Biochemist: The target is an EthD domain-containing protein from Streptomycetaceae: MTPDVPRGQKCGDAVSWEDLVARYARADADELDAYTFSVIAGKTENEVIRAFGGDPEASRLMTFAEASDEQAAHIYKDYELLRVLTVDRRVITMECGYHGSIPEIARRTSADGGEFFSVYRSVNARYQVMHAVDGHVDGMFDPFELEDAAWMEPEPEVPSWAEGVAFHMETLCAESFALMERTMGVTIDPGWMDTALRTVLLASPSELFGQSEAAWLP

The starting design is a 66-residue minibinder: PSKQHRAAIEMIENAGNLDKKKEIMKGLSRIQAYQVIRIIEMHADYFGPDVPRVVNDIYDYIAENF

Where do they meet?

Structural biologist: The binder's third helix lies across target D30, the R121 to Y127 stretch, and an acidic patch around F144. Its N-terminal end reaches target W151 and M169. All structures and outcomes here are predictions, untested by experiment.

Biochemist: Binder Q32 grazes target E170, while R38 forms salt bridges with D142 and E145. With Q32Y and R38T, would this become a poorer binder?

Structural biologist: Yes, a far poorer one is predicted, with no reliable pose. The lost bridges may matter, but the two effects are inseparable here.

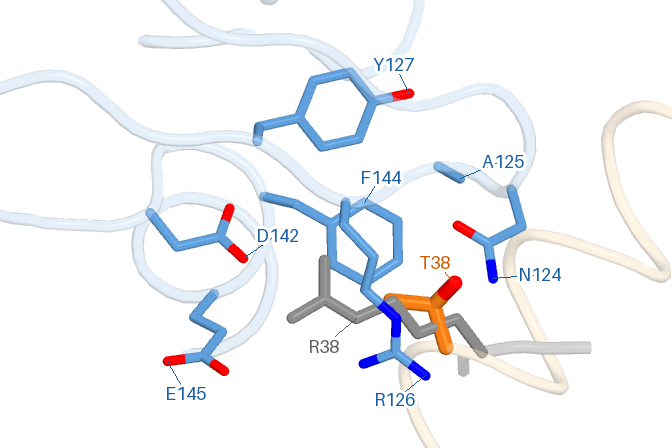
R38T overlaid on the earlier pose near target D142 and E145, with the old side chain gray, the new orange and target residues blue. Dashes in these pictures mark polar contacts in a single prediction; the description keeps to bonds found in a majority of the models.

Biochemist: Binder R38 also rests against target R126 and F144 and hydrogen-bonds to A125's backbone. Does R38M alone reduce binding?

Structural biologist: Yes, it reduces predicted binding, and placement becomes uncertain. Methionine offers length but no charge or hydrogen-bond donor, so packing alone seems insufficient.

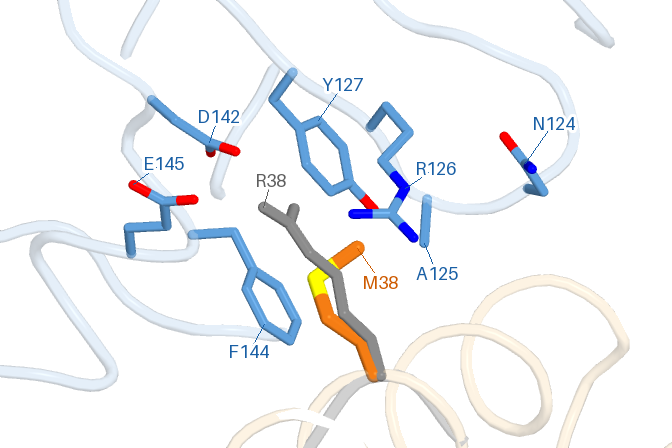
R38M overlaid on the earlier pose near target A125, R126 and F144.

Biochemist: Binder R30 pairs with target D30 and hydrogen-bonds to the backbones of D30 and V123. Does R30M bind less well than the current lead, our starting design?

Structural biologist: Yes, far less well in the model, with no dependable pose. Arginine's polar contacts probably secure this end of the helix.

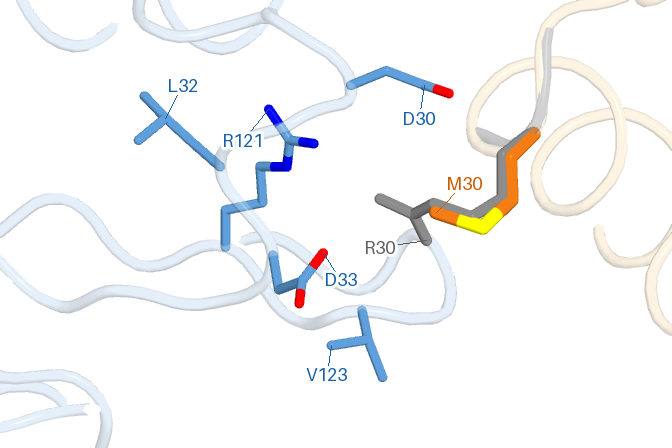
R30M overlaid on the earlier pose near target D30 and V123.

Biochemist: Binder R38 and I39 both touch target F144. Is the candidate with R38N and I39T better, worse or tied?

Structural biologist: Much worse, by prediction, and no clear pose emerges. Shorter, neutral side chains plausibly sacrifice both packing and salt bridges.

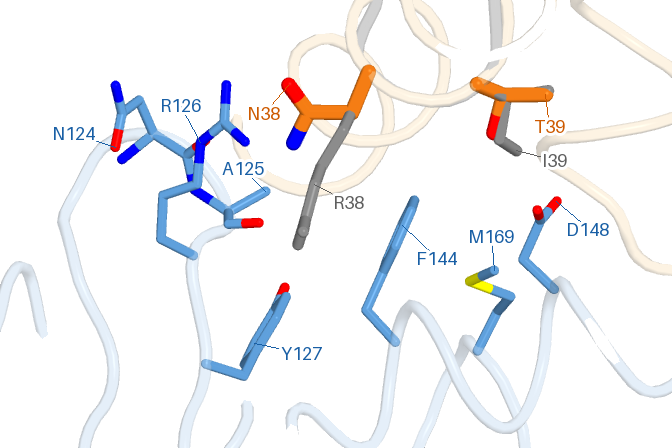
R38N and I39T overlaid on the earlier pose near target A125 and F144.

Biochemist: Binder Q4 lies against target M169. Does Q4W weaken the interaction?

Structural biologist: No, the computed interaction is essentially unaffected. Tryptophan touches target M169 and E170, while binder R30 loses its salt bridge. The bulk apparently adds little, and the starting design stays.

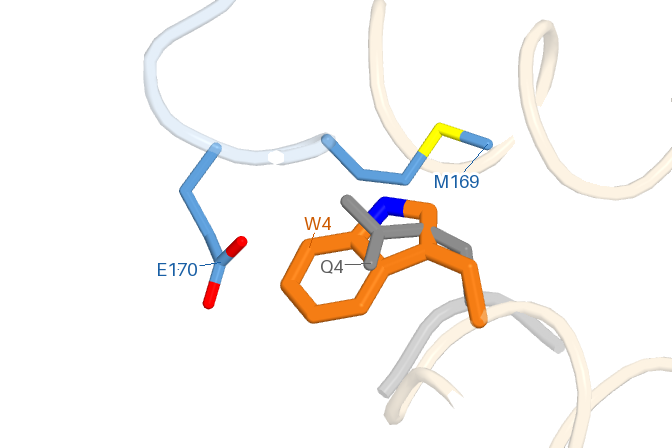
Q4W beside target M169 and E170.

Biochemist: Binder H5 hydrogen-bonds to target D148 and touches W151, and R38 holds D142 and E145. H5R with R38Q: good or bad for binding?

Structural biologist: Bad; predicted binding drops. The binder docks differently, with R5 pairing with target D78 and E80, and Q38 meeting Y98 and S101. Moving a positive charge may favor this other acidic patch.

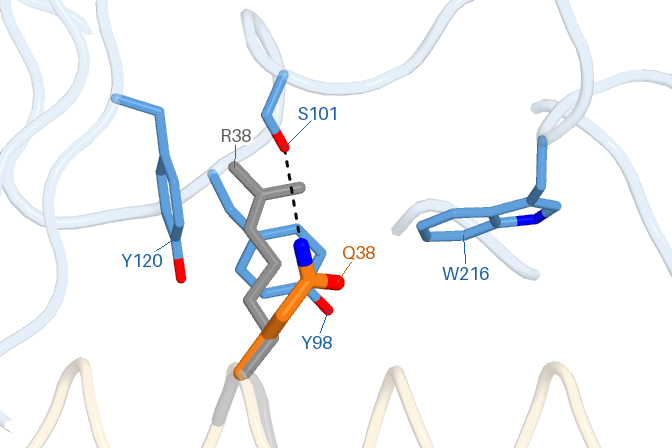
R38Q near target Y98 and S101, with the old binder overlaid on the new pose.

Biochemist: Binder Q35 hydrogen-bonds to target Y127 and M169's backbone, while M42 touches F144 and D148. Suppose Q35L and M42R were present. Would the binder be poorer?

Structural biologist: No, it is predicted to be better, and becomes the current lead. L35 nestles against target A125, Y127, F144 and M169, and R42 forms a salt bridge with D148. Either could explain the gain.

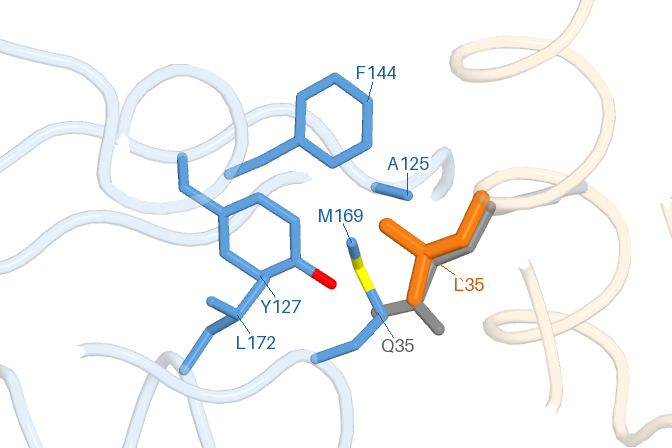
Q35L among target A125, Y127, F144 and M169.

Biochemist: With binder L35 touching those four target residues, does L35F reduce binding?

Structural biologist: Yes, modelled binding falls sharply. Phenylalanine keeps those neighbors and reaches L172, but binder S29 and R30 lose hydrogen bonds to target D30. The larger ring may push the helix out of position.

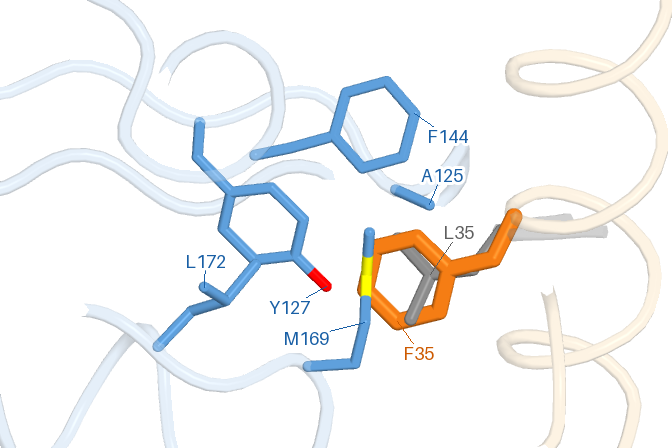
L35F among target Y127, F144, M169 and L172.

Biochemist: L35Q returns glutamine to that same pocket. Does this candidate bind less well than the current lead?

Structural biologist: No, it is expected to bind better, and takes over. Q35 regains its hydrogen bonds, suggesting that the pocket rewards polar partners, and R42 adds a bridge to target E145. Only M42R now differs from the start, which isolates its benefit.

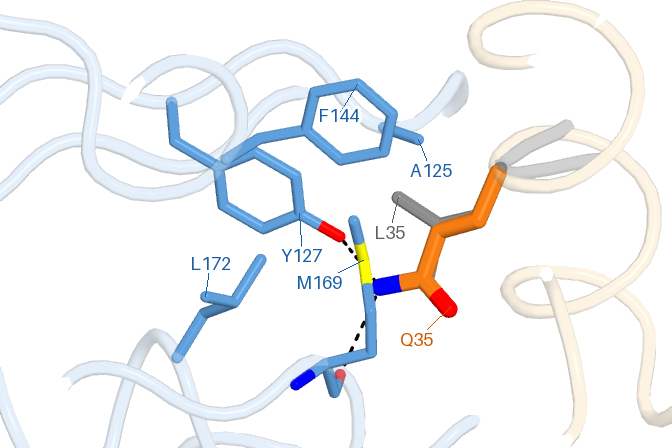
L35Q among target Y127, F144 and M169.

Biochemist: Binder Y34 leans on target N124. How would you tag Y34S: better, worse or tie?

Structural biologist: Worse, in the prediction. Serine only skims target V123, N124 and A125, probably too small to replace the ring's packing.

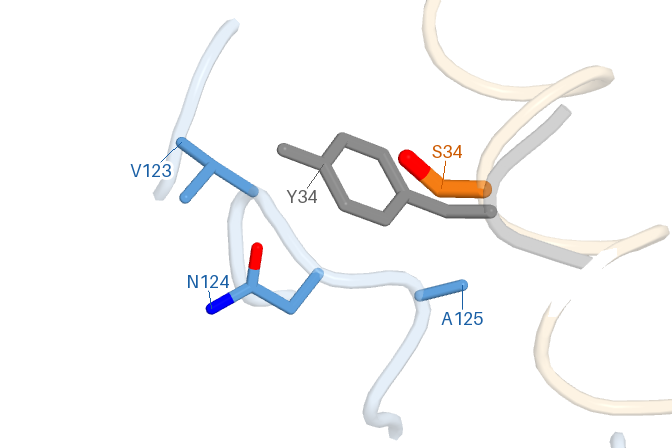
Y34S beside target V123, N124 and A125.

Biochemist: Binder H5 touches target W151 and M169 and hydrogen-bonds to D148. Does H5K weaken the interaction?

Structural biologist: Yes, it weakens the modelled interaction. Lysine keeps W151 and pairs with target E147, but leaves D148 and M169, while binder P1 loses W151. The new salt bridge apparently cannot compensate.

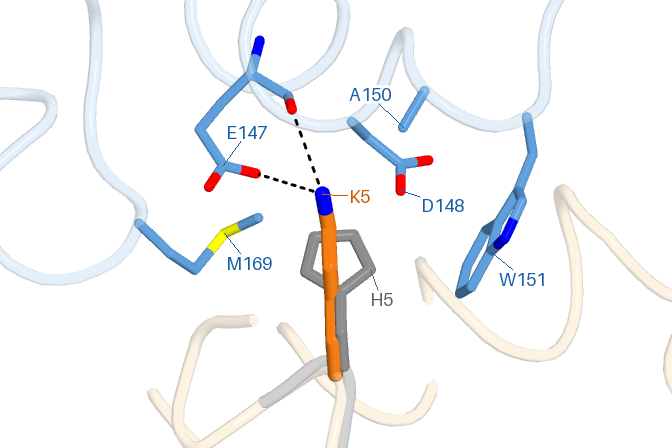
H5K near target E147, D148 and W151.

Biochemist: Binder I31 touches target A125, while R42 lies on F144 and bridges E145 and D148. I31M with R42K: good idea or bad?

Structural biologist: Bad; computed affinity drops. M31 adds target R121 and V123 as neighbors, and K42 keeps both bridges but loses F144. That lost packing or methionine's flexibility could be responsible.

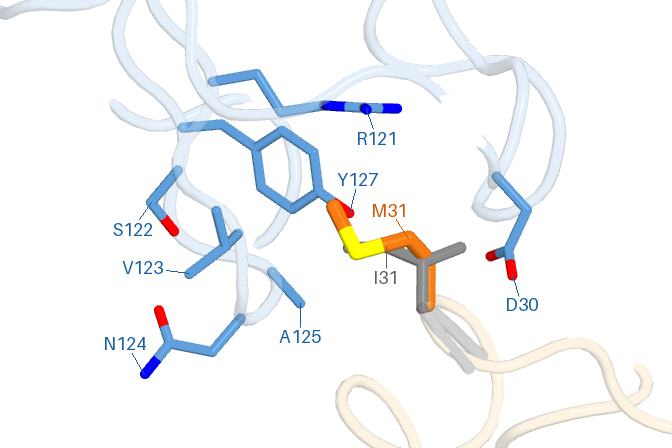
I31M near target R121, V123 and A125.

Biochemist: Suppose R42V replaced that arginine against target F144, E145 and D148. Would this be a poorer binder?

Structural biologist: Yes, a poorer one is predicted. Valine scarcely reaches D148, and binder Q35 loses contact with F144. Position 42 seems to need both reach and charge.

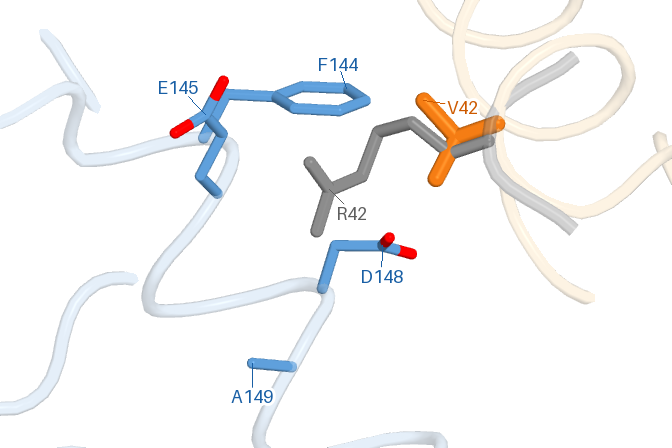
R42V near target F144, E145 and D148.

Biochemist: Binder Q4 contacts target M169, and I39 contacts F144. Do Q4E and I39R together reduce binding?

Structural biologist: No, they increase predicted binding, and both join the current lead. E4 still touches M169, while R39 bridges target E147 and D148, although binder H5 loses its hydrogen bond. The added charge pairing is a plausible cause, but neither mutation appears alone.

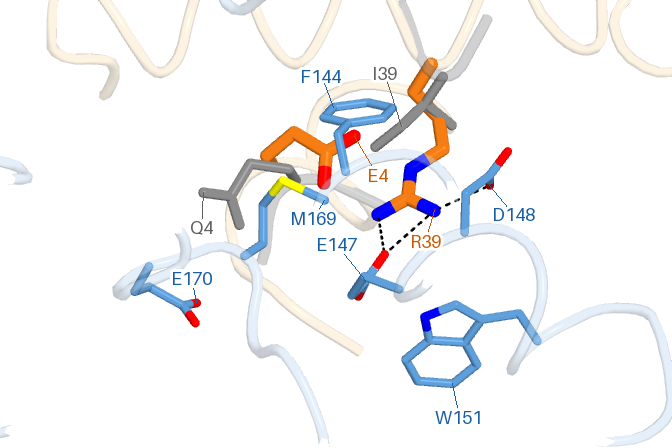
I39R and Q4E near target E147, D148 and M169.

Biochemist: Binder R38 still engages target A125, R126, D142, F144 and E145. Does R38K bind less well than the current lead?

Structural biologist: Yes, far less well, by prediction. Lysine keeps A125, D142 and F144 but loses E145 and R126, and hydrogen bonds from binder S29 and R30 to target D30 disappear. Arginine's broad guanidinium group probably spans the two acids as lysine cannot.

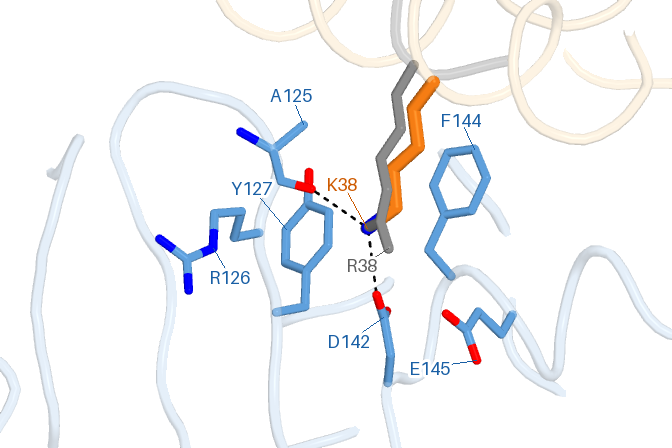
R38K near target R126, D142 and E145.

Biochemist: Binder R38 pairs with target D142 and E145, and R39 with E147 and D148. R38M with R39N: better, worse or tie?

Structural biologist: Far worse in the model, without a trustworthy pose. Removing two positive charges likely leaves the acidic patch poorly matched.

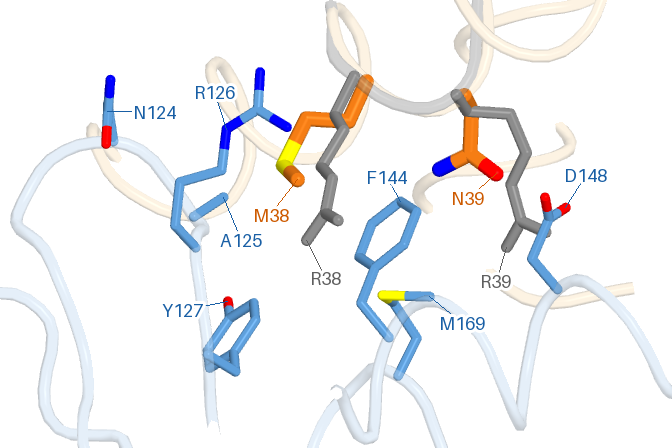
R38M and R39N overlaid on the earlier pose near target F144 and D148.

Biochemist: Which design is best overall?

Structural biologist: The one carrying Q4E, I39R and M42R. It has a confidently modelled interface and is predicted to bind far better than the start: PSKEHRAAIEMIENAGNLDKKKEIMKGLSRIQAYQVIRRIERHADYFGPDVPRVVNDIYDYIAENF

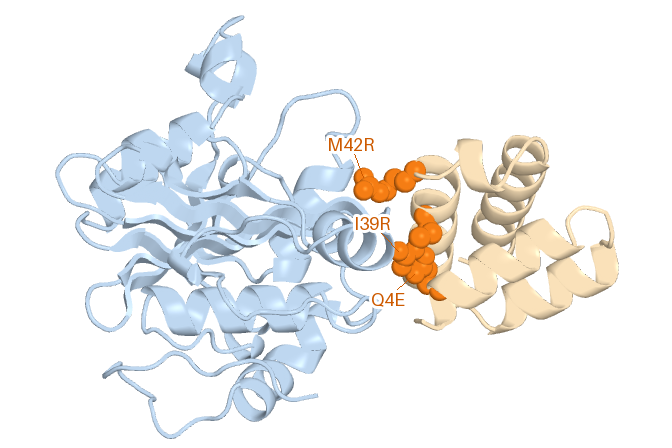
The final complex, with the target pale blue, the binder pale orange, and the Q4E, I39R and M42R side chains as orange spheres.

Biochemist: So what does this target want from a binder?

Structural biologist: The predictions favor a helix presenting arginines at 38 and 42, and probably 39, to target D142, E145, E147 and D148. Charge alone seems insufficient, since even lysine fares badly at 38. They also favor binder R30 for hydrogen bonds to the target backbone, tyrosine's bulk at 34, and glutamine at 35 to pair with target Y127 and M169. On the first helix, histidine is preferred to lysine at 5, while position 4 looks tolerant. They argue against neutralizing or shortening the interface arginines, trimming 34 to serine, or crowding 35 with phenylalanine.